The surface this binder covers belongs to a bacterial TlpA family protein disulfide reductase. It runs from a loop bearing a tryptophan, along a helical stretch that starts with valine and proline and ends with two lysines, to a second loop carrying tyrosine, arginine and lysine.

Target sequence: MKLTSLLVILLAAAPLRAQTAAPDFTLPDLDGQNYKLSENFGKGPILINFWATWCVPCHAEMKKLKELHEQYQPKGLTILSVSIDDPKTVSKVKGFVNSNRYPFKFLLDTNLEVFKRYHGVNPPLSVLLDKAGRIVFTHMGYRKGDEKKLAKELAKLVP

Starting minibinder, 75 residues: SRQEENMRRVKEAIRVAWEERKRYSLEEIGAWLLDRLDEIVGPTDDTDDLYDIVERFIEILAAGKGREAFERLLA

A model of the two together, with the target as the first chain:
Amino acid sequence: MKLTSLLVILLAAAPLRAQTAAPDFTLPDLDGQNYKLSENFGKGPILINFWATWCVPCHAEMKKLKELHEQYQPKGLTILSVSIDDPKTVSKVKGFVNSNRYPFKFLLDTNLEVFKRYHGVNPPLSVLLDKAGRIVFTHMGYRKGDEKKLAKELAKLVP
Amino acid sequence: SRQEENMRRVKEAIRVAWEERKRYSLEEIGAWLLDRLDEIVGPTDDTDDLYDIVERFIEILAAGKGREAFERLLA
């Protein structure tokens, strides 16, 4: 009984802790259409990038994320660009997207609810999901070269 | 060189932002400097050092550091 219960506990406890499911959410895109994260699993890895129009390092990172998108989108990568601009600055998001033509899926988290759920403090925050929606890599902030860390993790998730 | 000229223009924008720093929030200053960068850089320019110096300037302002830190940044 003790030995059998210990064996069952060990089998039941095996590696659930190593695979953290991403908090689900529904956010509007720039056209007001809802996007639900969990409905988009199974297509490939998902990179969630939290940013704001006033965030200087966010802009530097996006230039590098465009390069990663070009390389990995054919292999199933989706980049979700989630703006945390509040009501005073959210109108600038659409202008930014129209001017820069980044190929990302842009979503609005105007009240910071999703950013806080992902334990965001200051943008940028990058969260990489595998195709099953499990968090495999998280990075707060951006400095030149940090995109290489993300690229290394992303390469593990594609064929 | 073009990169040196771009840096000179970015540093000039930073000096303007320093003089106006008490009139505007950090978000307003950051957004203004980002607009200046867009005006300065061309599509093939290397922007890494330009974004870095602007970010370091914002950190100086956020930390409440004075003229000595500002002048060292631009040296």

Binder helix 2 rests E27, A31 and L34 against target W54, with L34 also reaching V56 and H59. On helix 3, binder Y51, V54 and E55 meet the target's helical stretch, while binder D48 and E59 form salt bridges. All structures, and all gains, losses and ties, are computed estimates rather than measurements.

## Trial 1: D48P

Would D48P tighten or loosen the grip on the target?

Result: Loosen it greatly, the prediction says. Binder D48, early in helix 3, forms salt bridges with target K64 and K144. Proline removes that charge and restricts the backbone, either of which could explain why the variant has no reliable bound position.

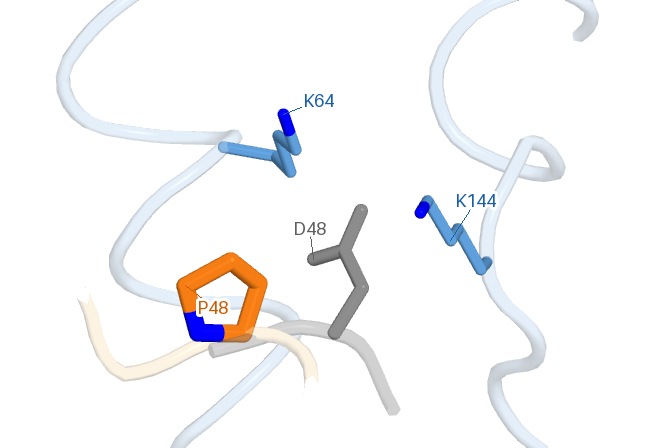
D48P near target K64 and K144, with the old side chain gray, the new one orange and target residues blue. Here and below, any dashes link polar atoms that lie close in one sampled model; only those that persist from model to model count as bonds in the text.

## Trial 2: E55L

Is the E55L variant expected to keep, gain or lose binding?

Result: Likely to lose binding. Binder E55, on helix 3, lies against target P57, and with leucine the docking becomes uncertain. A nonpolar group would ordinarily suit a proline ring, so leucine's particular shape may be at fault.

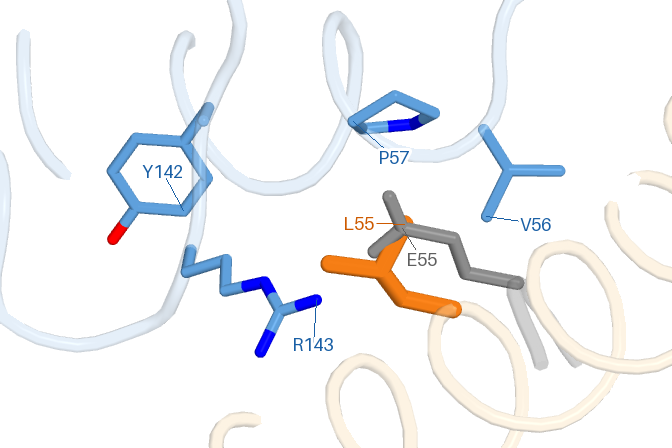
E55L with target V56, P57, Y142 and R143.

## Trial 3: E59D

Does E59D improve complementarity at the interface?

Result: No, predicted binding is about the same. Binder E59, on helix 3, forms a salt bridge with target R143, whereas the shorter aspartate makes no lasting contact. A negative charge nearby may be enough. The starting design remains the current lead.

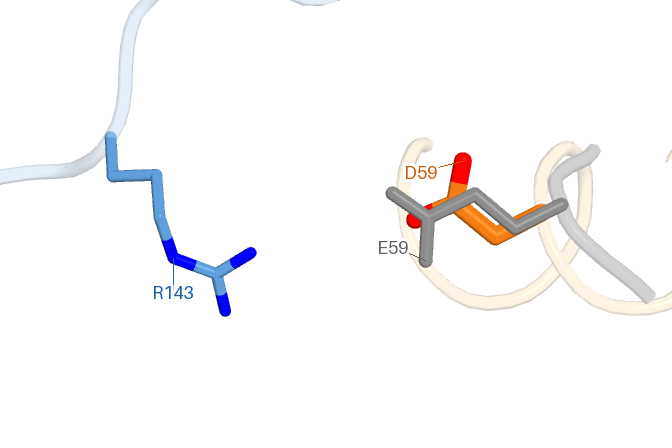
E59D beside target R143.

## Trial 4: L34S

Is L34S an upgrade?

Result: No, a large predicted downgrade. Binder L34 nestles among target W54, V56 and H59. Small, polar serine probably leaves this largely nonpolar patch uncovered, and no convincing complex emerges.

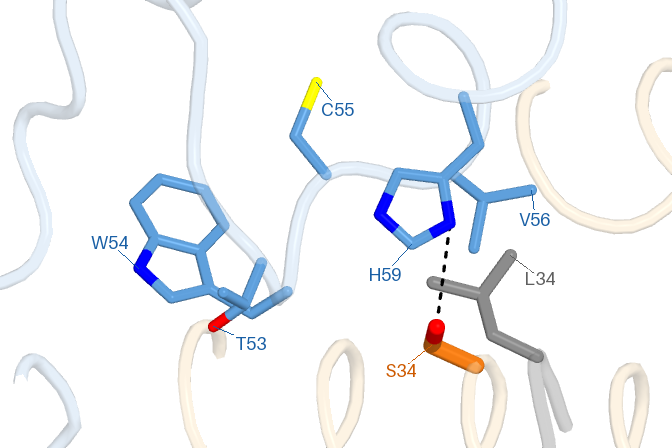
L34S with target W54, V56 and H59.

## Trial 5: D48Y

Would D48Y strengthen or weaken the hold on the target?

Result: Weaken it, by prediction. Tyrosine cannot replace the salt bridges from binder D48 to target K64 and K144, and the binder's placement becomes doubtful. Since proline also fares badly, the lost charge is a plausible shared cause.

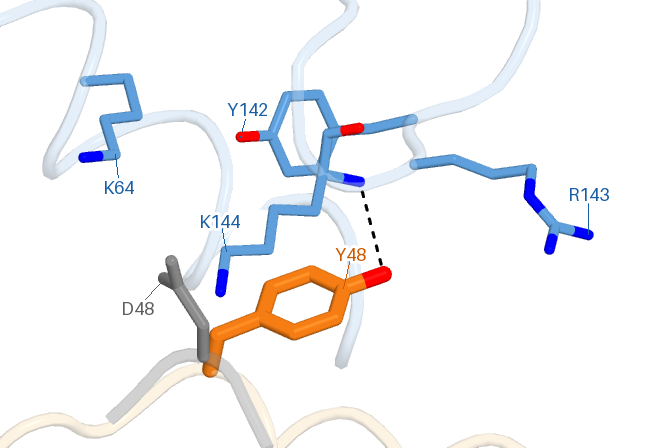
D48Y with target K64, Y142, R143 and K144.

## Trial 6: E27K

Should the E27K variant keep, gain or lose binding?

Result: Likely to gain binding. Binder position 27, on helix 2, leans on target W54 both before and after, so the contacts alone do not explain the gain. Lysine's long chain and positive charge may better suit the electron-rich aromatic ring. The current lead now carries E27K.

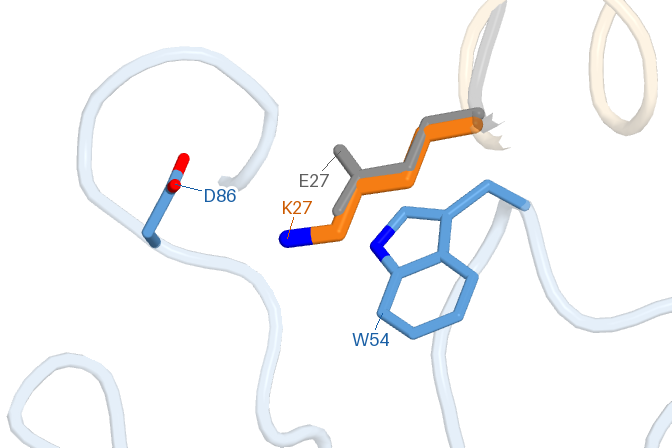
E27K with target W54 and D86.

## Trial 7: V54M

Does V54M make for a better fit with the target?

Result: Yes, modelled binding improves. Binder V54, on helix 3, touches target V56, and methionine keeps that partner. Its longer, flexible side chain may fill the space between them more snugly. V54M joins E27K in the current lead.

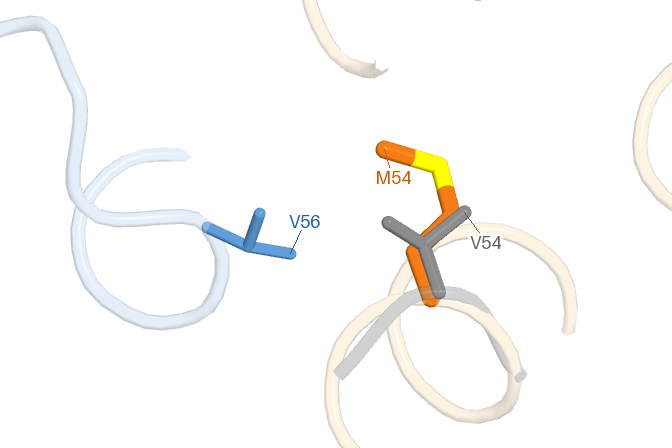
V54M beside target V56.

## Trial 8: Y51D

Is Y51D a step up?

Result: No, a predicted step down. Binder Y51, on helix 3, spans target H59, A60 and K63. Aspartate keeps A60 and forms a salt bridge with K63, but gives up H59. Elsewhere, binder T47 gains a hydrogen bond to target K63, binder I58 settles against target V56, and target K144 switches its salt bridge from binder D48 to D49. These additions apparently cannot make up for the broad aromatic ring.

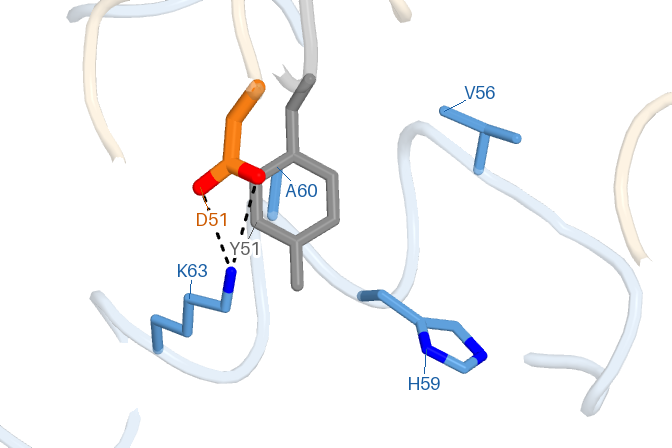
Y51D with target V56, H59, A60 and K63.

## Trial 9: L34S again

With binder K27 and M54 in place, would L34S tighten or loosen the grip?

Result: Loosen it sharply, as computed. Leucine still meets target W54, V56 and H59 in the current lead, and serine again yields no dependable docking. The two adopted swaps do not appear to compensate.

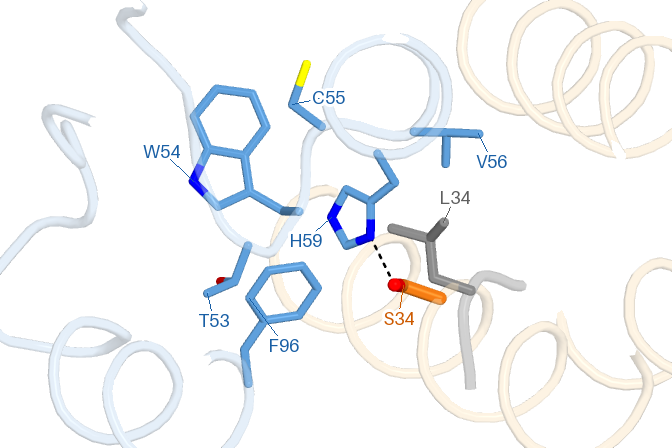
L34S with target W54, V56, H59 and F96.

## Trial 10: D49L

Is D49L expected to preserve, increase or reduce binding?

Result: Likely to reduce it greatly. Binder D49, on helix 3, has no consistent target contact in the current lead, yet the leucine variant cannot be placed with confidence. Direct contacts do not explain this. The acid may help attract target K144, with which it pairs in the Y51D variant.

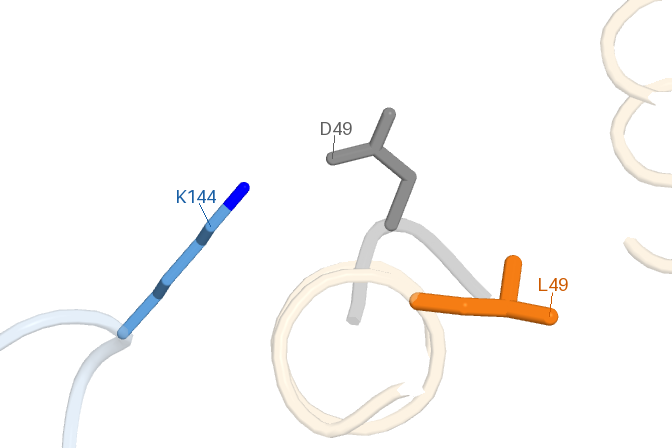
D49L near target K144, with the variant laid onto the earlier design's pose.

## Trial 11: M54W

Does M54W in the binder improve complementarity?

Result: No, predicted binding is far worse. Binder M54 rests on target V56, while tryptophan leaves the complex ill defined. A space that accepts valine and favors methionine is probably too tight for a rigid double ring.

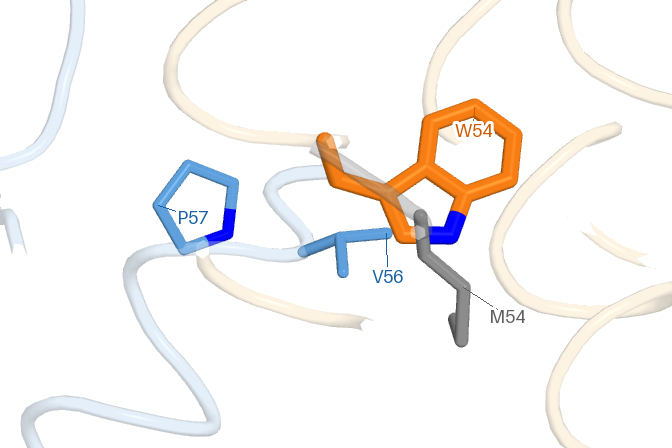
Binder swap M54W with target V56 and P57.

## Trial 12: Y51R

Is Y51R an upgrade?

Result: No, a steep computed downgrade. Binder Y51 covers target H59, A60 and K63, but with arginine no trustworthy arrangement appears. As with aspartate, the ring is gone, and repulsion from target K63 may add to the cost.

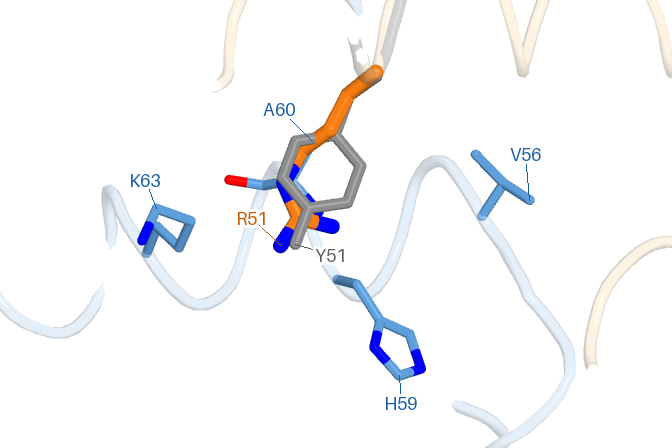
Y51R laid onto the earlier design's pose, with target V56, H59, A60 and K63.

## Trial 13: I58V

Would I58V firm up or slacken the grip?

Result: Neither, going by the prediction. Binder I58, on helix 3, only grazes target V56, and valine does likewise. Trimming one carbon from so light a contact seems to matter little. The current lead keeps isoleucine.

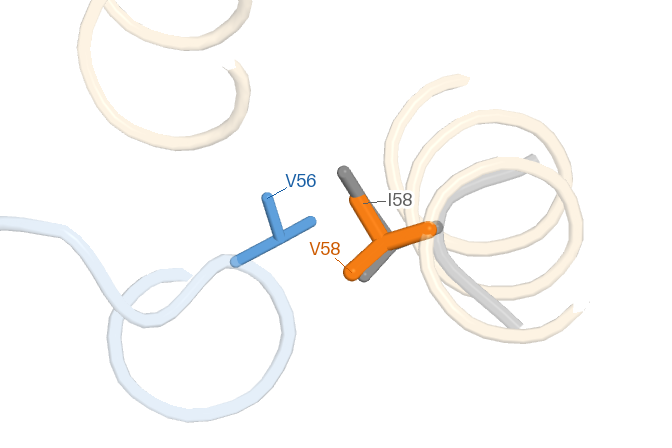
I58V beside target V56.

## Trial 14: L34Y

Is the L34Y variant expected to keep, gain or lose binding?

Result: Likely to lose a great deal. Leucine at binder position 34 fits among target W54, V56 and H59, whereas tyrosine gives no clear binding mode. If serine is too small and polar for this niche, tyrosine is probably too bulky.

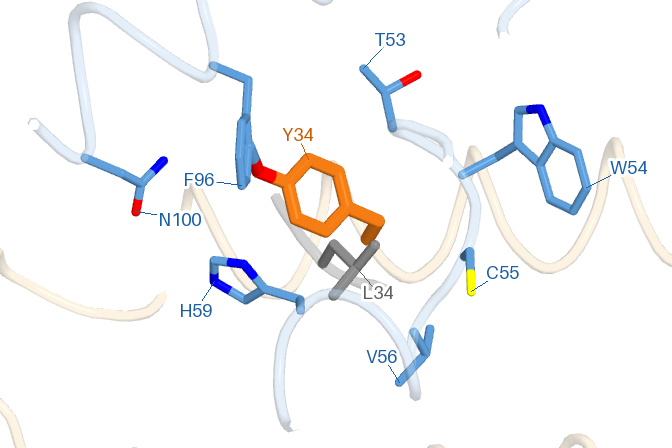
L34Y with target W54, V56, H59, F96 and N100.

## Trial 15: E55I

Does E55I improve the match between the two surfaces?

Result: Yes, predicted binding improves greatly. Binder E55 touches target P57, and isoleucine reaches both P57 and Y142. Binder I58 also closes in on target V56, and binder D49 takes over from D48 in the salt bridge to target K144.

A nonpolar side chain plausibly suits the two rings. Leucine's loss on the starting design suggests that branching next to the backbone matters too, although the two trials differ in background. E55I is carried into the current lead.

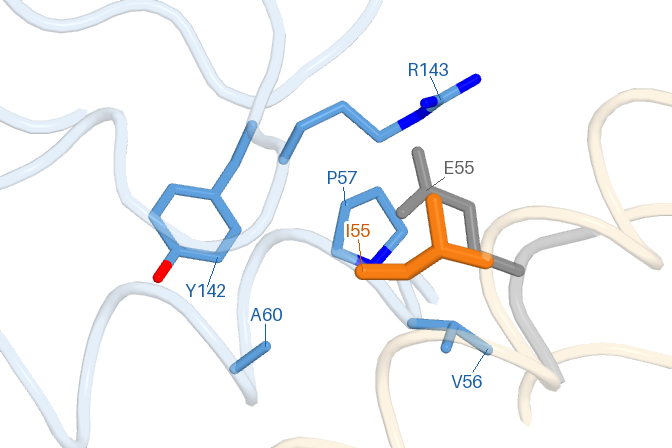
E55I with target V56, P57, A60, Y142 and R143.

## Trial 16: G30I

Is G30I a step up?

Result: No, a long step down in the prediction. Binder G30, on helix 2, just brushes target W54 and V56, and with isoleucine the binder finds no assured seat. Glycine's lack of a side chain may be what lets the helix approach closely.

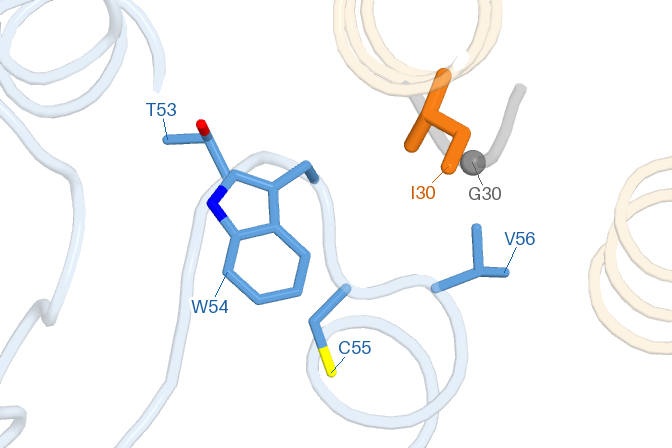
G30I with target T53, W54, C55 and V56.

## Trial 17: E59I

Would E59I tighten or loosen the hold?

Result: Loosen it severely, as modelled. Binder E59 lies along target R143 and forms a salt bridge with it, while isoleucine scarcely reaches it. Since aspartate is tolerated without the bridge, the loss of negative charge or polarity is the likelier cause. E59 stays.

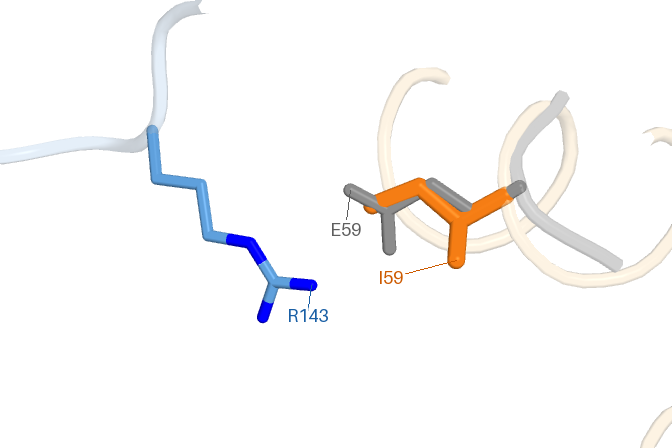
E59I beside target R143.

## Which design ranks highest?

The best design carries E27K, V54M and E55I. It is predicted to bind far better than the start, and its interface is modelled with confidence.

Final sequence: SRQEENMRRVKEAIRVAWEERKRYSLKEIGAWLLDRLDEIVGPTDDTDDLYDIMIRFIEILAAGKGREAFERLLA

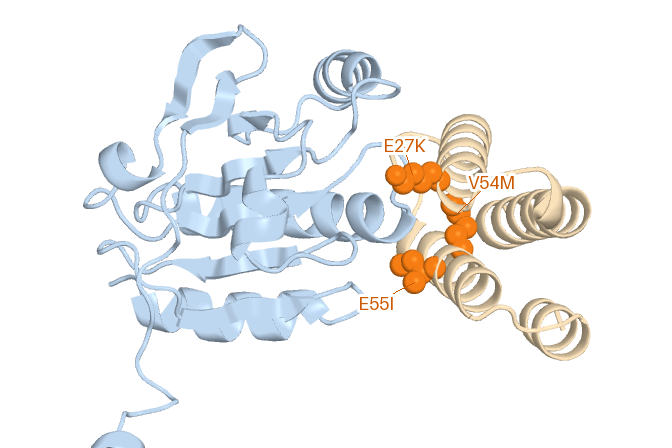
The whole final complex, with the target pale blue, the binder pale orange and the side chains changed by E27K, V54M and E55I as orange spheres.

## What does this target want from a binder?

The predictions favor a closely fitted nonpolar core. On binder helix 2, that means leucine at 34 against target W54, V56 and H59, lysine over glutamate at 27, and glycine over isoleucine at 30. On helix 3, they favor tyrosine at 51 across target H59, A60 and K63, flexible methionine at 54 on target V56, and isoleucine at 55 against target P57 and Y142. Binder position 58 accepts isoleucine or valine in the background tested.

Around that core, the predictions favor acids at binder positions 48, 49 and 59, facing target K64, K144 and R143 respectively. They argue against replacing those acids with uncharged residues, putting a charge at 51, shrinking 34 to serine, or crowding 30, 34 or 54 with bulky side chains. Nonpolar character alone appears insufficient at 55, where isoleucine is predicted to help and leucine to hurt.